# Tuning an antibody against rubrerythrin

The starting design is an antibody Fv modelled against a helical surface of rubrerythrin from Clostridia, possibly just one domain of that protein.

Target: MEEANEVKITDYDRLMRAWENSMELARDFEVYSKRVDDEELREVFKKFAEEEGMHASKFREFLLKYQQRNT

Starting design: VH: QVQLVQSGAEVKKPGSSVKVSCKASGGDFGFHVYGWVRQAPGQGLEWVGSVLPFFGIINYARKFQGRVTITADKSSNIAYMELTSLRFEDTAVYYCARFGYRRSRGGRRFRFTGLAVWGQGTTVTVSS VL: QSALTQPPSASGSPGQSVTISCTGTYNNIGGYGLVSWYQQHAGKVPKLMIFEDSKRPSGVPDRFSGSKSGNTASLTVSGLQAEDEADYYCSSFDPPRLYDVFGGGTKLTVL

All structures and binding effects here are computed, based on how a model judges the interface, and none is measured. Numbering runs sequentially along each chain. Binder residues carry a VH or VL label, and unlabelled residues belong to the target.

VH supplies a row of aromatic rings. VH Phe31 lies against Ala26, Arg27 and Glu30, VH Phe55 covers Met23, Ala26 and Gly53, and VH Phe112 rests on Trp19. VH Asp28 forms a salt bridge with Arg27. On the other chain, VL Pro96 nestles against Met16, Trp19 and Leu63, while VL Tyr32, VL Asp94 and VL Arg97 gather around Gln67.

## Round 1

Set against the starting design, VH Y101H + F110W + F112D is predicted to bind less well.

VH His101 adds a hydrogen bond to Arg27, and VH Trp110 spreads across Glu20, Met23 and Arg27, where the old ring only grazed Glu20. But VH Asp112 gives up the packing on Trp19. A small, charged side chain is a poor partner for an indole ring, which may outweigh the gains. The starting design remains the current lead.

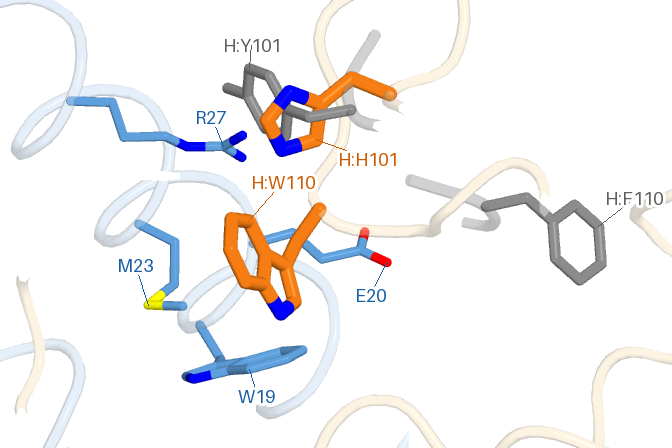
VH F110W and Y101H near target Trp19, Glu20, Met23 and Arg27, with the old binder laid onto the new pose, old side chains gray, new ones orange and target residues blue. These views use one predicted model apiece and draw its polar contacts as dashes; the text follows the consensus of the predictions, so the two can differ.

## Round 2

Should the binder carry VH R102S + R111K + VL Y26K, its predicted affinity rises.

The mutated sites explain little. VH position 102 has no steady contact either way, VH position 111 still only brushes Glu20, and VL position 26 loses a faint touch on Asn70. Elsewhere, VH Phe55 reaches Ala56, VH Arg108 makes a backbone hydrogen bond with Arg27, and VH Arg109 replaces VH Arg103 as the partner of Glu24. The benefit may be indirect, through resettled loops. All three mutations carry forward.

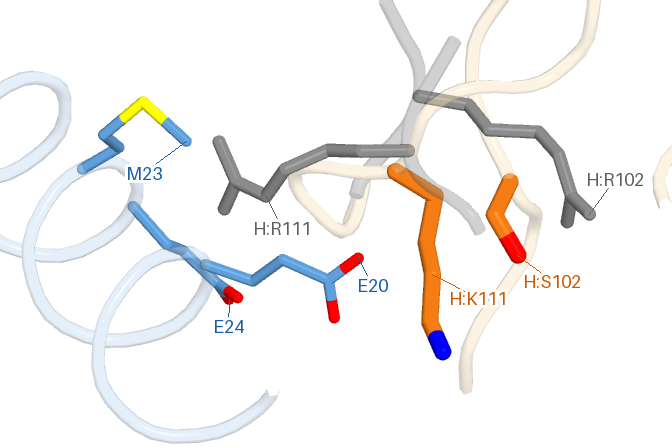
VH R111K and R102S with target Glu20, Met23 and Glu24.

## Round 3

In silico, VH F31Y + F112Y should lower affinity sharply.

Each mutation adds just a hydroxyl. Yet VH Tyr31 keeps only Arg27, losing Ala26 and Glu30, and VH Tyr112 skims Trp19 where phenylalanine packed against both Trp19 and Met23. These close-fitting spots may have no room for a polar tip, though either mutation could be responsible. The current lead stands.

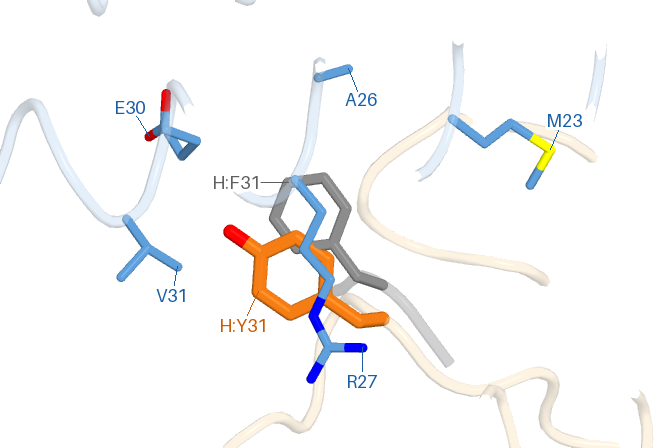
VH F31Y beside target Ala26, Arg27 and Glu30.

## Round 4

For VH F31V + VL N27Q + Y32R, the predicted affinity declines.

VH Val31 meets Arg27, Glu30 and the target's Val31, but misses Ala26. VL Arg32 keeps Tyr12 and gains a salt bridge to Asp13, at the price of tyrosine's contacts with Gln67 and Asn70. VL Gln27 bonds to the Asn70 backbone. The new polar links apparently cannot repay the loss of two rings, and none of these mutations is kept.

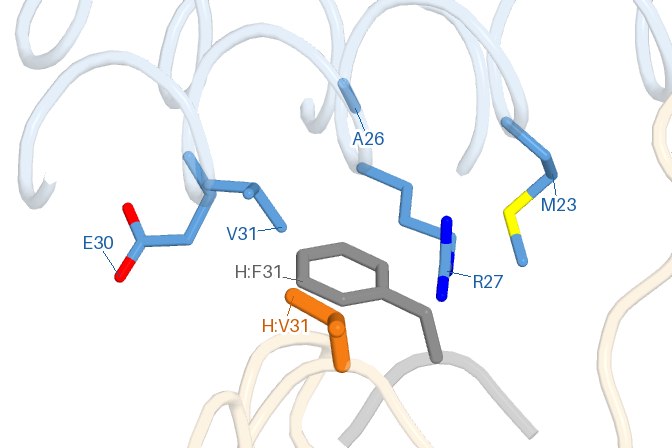
VH F31V near target Ala26, Arg27, Glu30 and Val31.

## Round 5

Compared with the current lead, VH G106S + F110S + F112Y shows weaker modelled binding.

VH position 106 stays off the target. VH Ser110 loses the old ring's packing on Met23 and Glu24, while VH Tyr112 holds Trp19 but trades Met23 for Glu20. Two rings thus leave Met23, whose flexible, sulfur-bearing side chain suits aromatic neighbours. That is a plausible cost, and the variant is dropped.

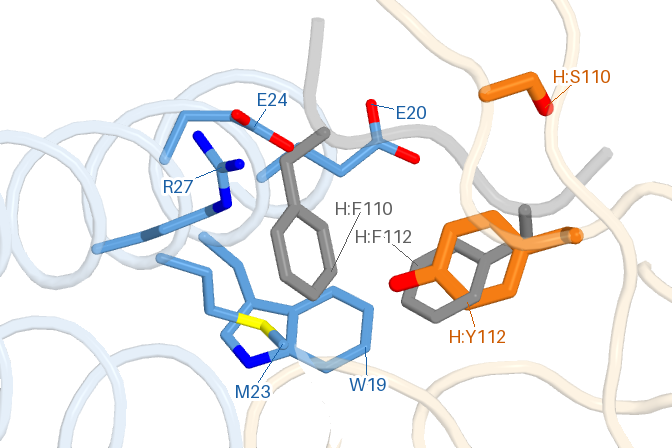
VH F112Y and F110S with target Trp19, Glu20, Met23 and Glu24.

## Round 6

With VH L52R + R108F + VL Y32F, affinity is expected to fall steeply.

The model cannot place this variant reliably, so its contacts are unknown. In the current lead, VH Leu52 sits at the edge of Met23, VH Arg108 has its backbone bond with Arg27, and VL Tyr32 hydrogen-bonds to Asn70. Putting a charge near Met23 or removing the tyrosine hydroxyl could hurt, but both are guesses. Nothing carries forward.

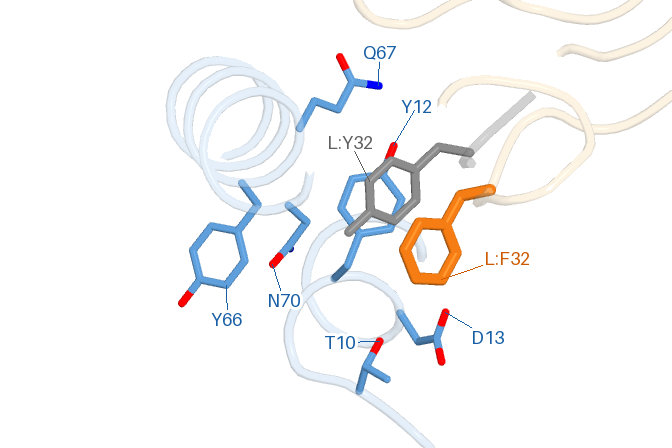
VL Y32F near target Tyr12, Gln67 and Asn70, with the variant laid onto the earlier design's pose.

## Round 7

By computation, VH F31L + R109E should weaken binding greatly.

VH Leu31 retains Arg27 and Glu30 and adds a backbone hydrogen bond with Arg27, but Ala26 is lost again. VH Arg109 had bonded to Asn21 and paired with Glu24. Glutamate there manages a backbone bond with Glu24 but puts negative charge next to Glu20. Poorer packing and repulsion probably both contribute, and the current lead stays.

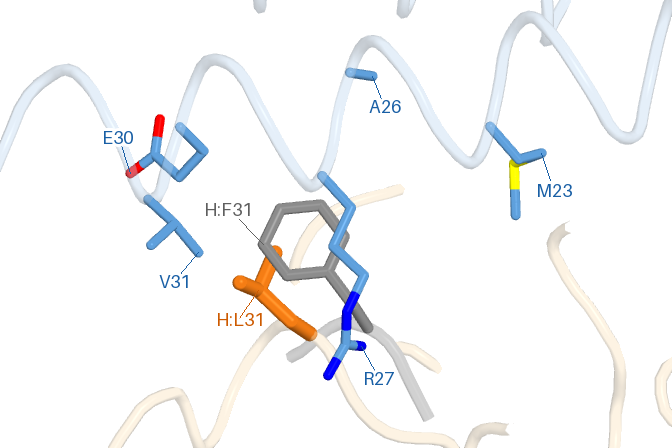
VH F31L beside target Ala26, Arg27 and Glu30.

## Round 8

For VH F31R + R109E, the modelled affinity drops.

VH Arg31 packs only on Arg27, bringing two positive charges together, and VH Glu109 hardly reaches Glu24. VH Phe54 moves onto Ala26, Arg27 and Glu30, the patch VH Phe31 used to cover. That stand-in ring may explain why the loss is milder than in round 7. The pair is discarded.

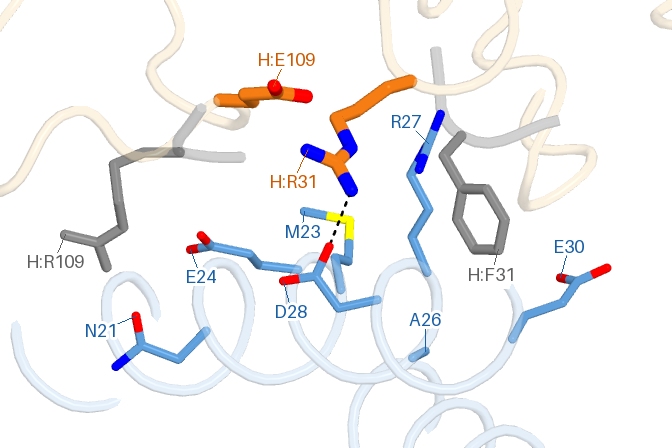
VH F31R and R109E among target Asn21, Glu24, Ala26, Arg27 and Glu30.

## Round 9

Set against the current lead, VH R103F + VL D94N is predicted to bind better.

VH position 103 has no steady contact before or after, and VL Asn94 preserves aspartate's hydrogen bond to Gln67. The one addition is a backbone bond between VH Phe110 and Glu24, so contacts say little about the gain. Shedding two charges that had no salt bridge to the target may make it easier to displace water. Both mutations join the current lead.

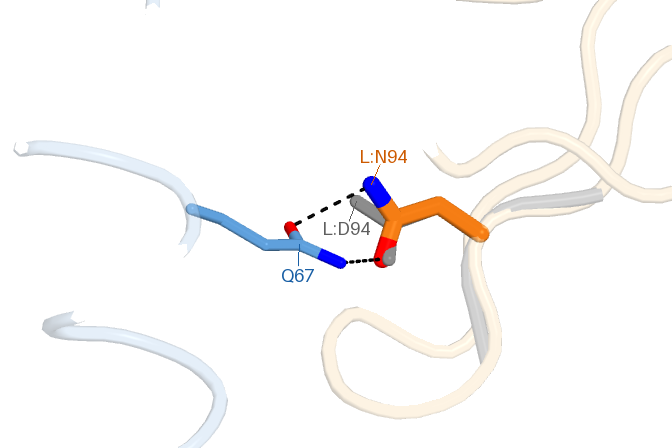
VL D94N beside target Gln67.

## Round 10

Should the binder carry VH G106S + F112Y + VL R97Y, its computed affinity plunges.

VH Ser106 again touches nothing steadily, and VH Tyr112 keeps Trp19 without Met23. VL Tyr97 packs on Leu64 and Gln67, but bonds to Gln68 where arginine bonded to Gln67. VL Tyr32 also loses its bond to Asn70. The recurring gap at Met23 and the disturbed VL hydrogen bonds are both suspects. The current lead is unchanged.

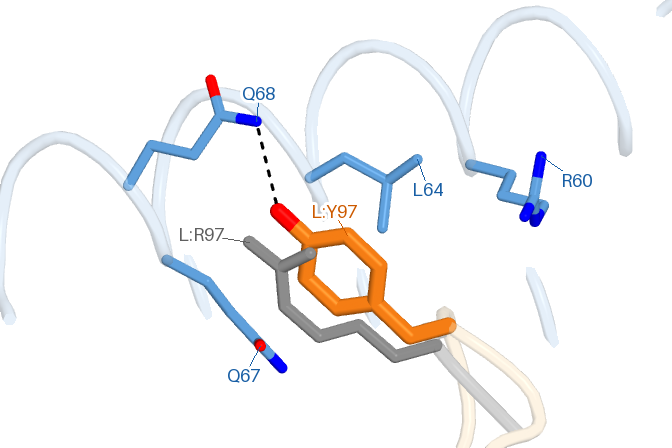
VL R97Y near target Leu64, Gln67 and Gln68.

## Round 11

In silico, VH F112Y + VL Y32T should cut affinity substantially.

VH Tyr112 once more misses Met23. VL Thr32 touches Tyr12 and hydrogen-bonds to Gln67, but seems too short to span the surface out to Asn70 as tyrosine does. VH Arg109 also loses Glu24 and ends up near the like-charged Arg17. Neither mutation is kept.

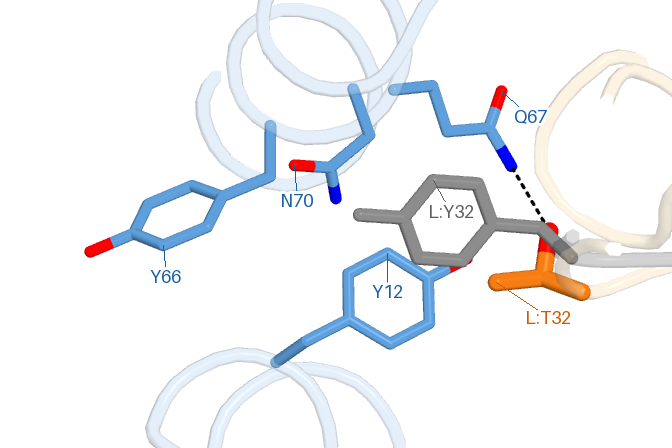
VL Y32T with target Tyr12, Gln67 and Asn70.

## Round 12

For VH F31M + VL Y32R + P96V, the predicted affinity declines steeply.

VH Met31 holds only Arg27, and VL Arg32 again exchanges Gln67 and Asn70 for Asp13. VL Val96 retains proline's packing on Trp19, Leu63 and Leu64 and its backbone bond with Arg60, and adds Gln67. The two missing rings look the likelier cause, although losing proline could also loosen the loop. The current lead holds.

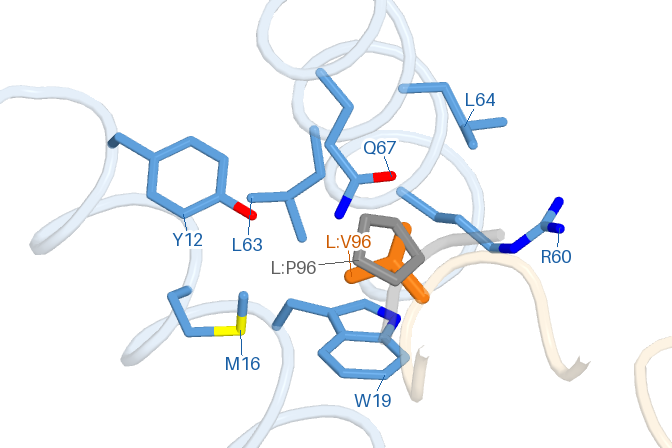
VL P96V among target Trp19, Arg60, Leu63, Leu64 and Gln67.

## Round 13

Next to the current lead, VH F112I + VL N94V is predicted to bind far more weakly.

VH Ile112 scarcely meets Trp19 and leaves Met23, suggesting that a hydrophobic side chain is not enough without phenylalanine's flat face and reach. VL Val94 has no polar group to continue the hydrogen bond with Gln67. Each chain loses a foothold, and the variant is set aside.

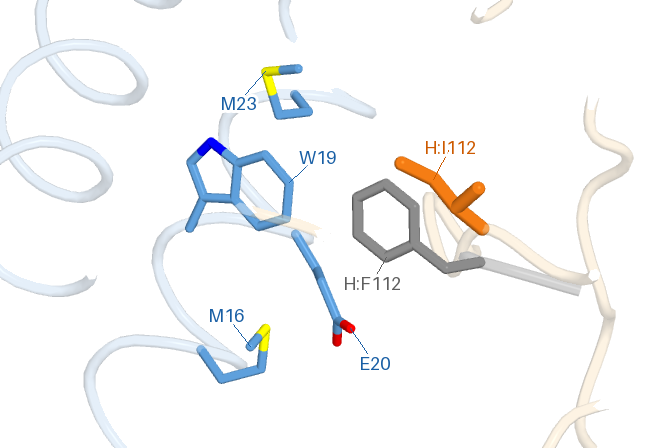
VH F112I beside target Trp19 and Met23.

## Round 14

With VH I57W + Y101R, affinity is expected to rise.

VH Ile57 touched only Arg60, whereas tryptophan covers Trp19, Met23, Ala56, Ser57 and Arg60. The small alanine and serine plausibly leave room for its broad ring. VH position 101, lately without steady contact, now forms a salt bridge with Glu24 as VH Arg109 lets go, though it also sits near the positive Arg27. VH Asp28 pairs with Arg27 again, and VH Phe54 gains Glu30 and Ala49. The two mutations share the credit and enter the current lead.

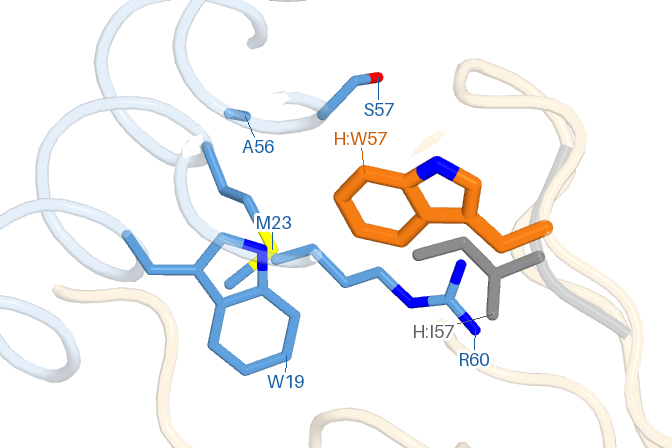
VH I57W against target Trp19, Met23, Ala56, Ser57 and Arg60.

## Round 15

By computation, VH D28N + K111G should leave affinity about the same.

Two salt bridges disappear, one from VH Asp28 to Arg27 and one from VH Lys111 to Glu20. VH Asn28 just brushes the target's Val31, and VH Gly111 makes no steady contact. These charge pairs may be worth little because water solvates the separated partners well. With no clear gain, the current lead stays.

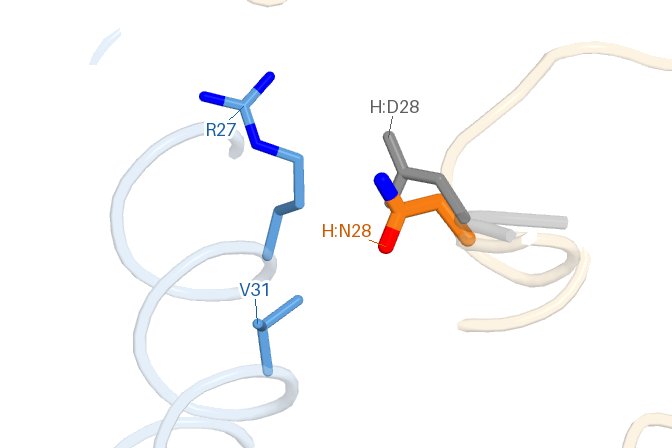
VH D28N near target Arg27 and Val31.

## Round 16

For VH F54L + W57Q, the modelled affinity falls sharply.

VH Leu54 shifts from Glu30 and Ala49 to Met23. VH Gln57 touches only Arg60, as the original isoleucine did. This supports the value of tryptophan's broad coverage, although the loss of VH Phe54 may matter too. Both rings are retained.

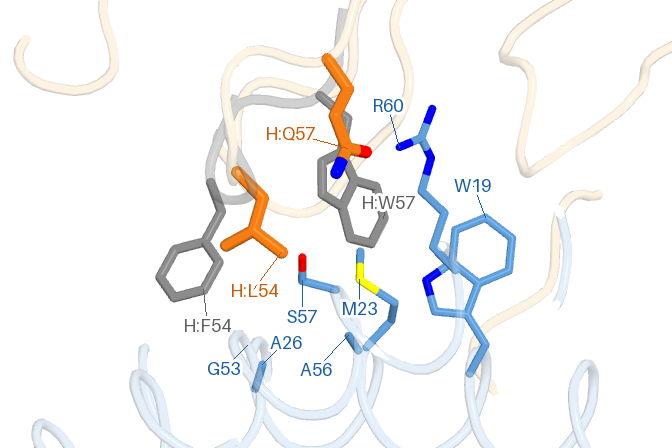
VH W57Q and F54L with target Trp19, Met23, Ala56, Ser57 and Arg60.

## Round 17

Set against the current lead, VH F55Y + R109S has weaker predicted binding.

VH Tyr55 keeps Met23, Gly53 and Ala56 but loses Ala26, and neighbouring VH Phe54 slips off Glu30 and Ala49. VH Ser109 removes a like-charge encounter with Arg17 but only grazes Glu20, Asn21 and Glu24. The hydroxyl may unsettle the adjacent rings, though its effect is not isolated. The variant is dropped.

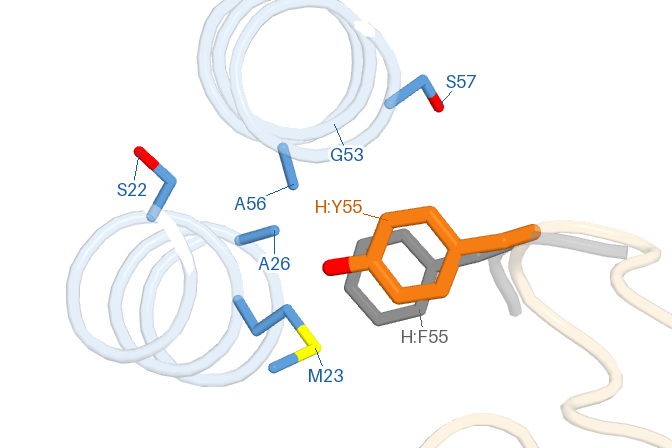
VH F55Y near target Met23, Ala26, Gly53 and Ala56.

## The resulting design

The best design is the one from round 14, carrying VH I57W + Y101R + R102S + R103F + R111K and VL Y26K + D94N. Its interface is modelled with confidence, and it is predicted to bind far better than the start.

Final design: VH: QVQLVQSGAEVKKPGSSVKVSCKASGGDFGFHVYGWVRQAPGQGLEWVGSVLPFFGWINYARKFQGRVTITADKSSNIAYMELTSLRFEDTAVYYCARFGRSFSRGGRRFKFTGLAVWGQGTTVTVSS VL: QSALTQPPSASGSPGQSVTISCTGTKNNIGGYGLVSWYQQHAGKVPKLMIFEDSKRPSGVPDRFSGSKSGNTASLTVSGLQAEDEADYYCSSFNPPRLYDVFGGGTKLTVL

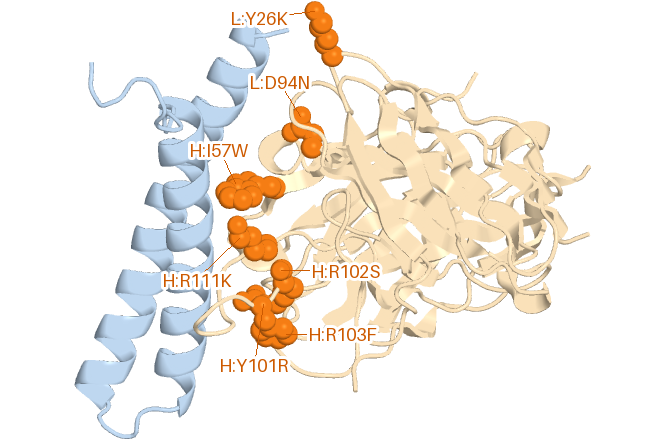
The whole final complex, with the target pale blue, the binder pale orange and side chains that differ from the start as orange spheres.

## What this target wants

The predictions favor aromatic coverage of Trp19, Met23 and Ala26. That means phenylalanine at VH 112 against Trp19 and Met23, phenylalanine at VH 31 across Ala26, Arg27 and Glu30, and tryptophan at VH 57 reaching Ala56, Ser57 and Arg60. Phenylalanines at VH 54, 55 and 110 complete the surface. Every variant replacing VH Phe31 or VH Phe112 fares worse, though always with other mutations alongside.

On VL, the preferred pattern is tyrosine at 32 spanning Tyr12, Gln67 and Asn70, the two prolines at 95 and 96 against Trp19, and asparagine at 94 and arginine at 97 hydrogen-bonding to Gln67.

Charge appears secondary. A positive partner for Glu24, such as VH Arg101, fits the favored designs, while the salt bridges from VH 28 and 111 seem dispensable. The predictions argue against an acid at VH 109 beside Glu20 and Glu24, against adding hydroxyls to well-seated phenylalanines, and against trading a packed ring for a new polar contact.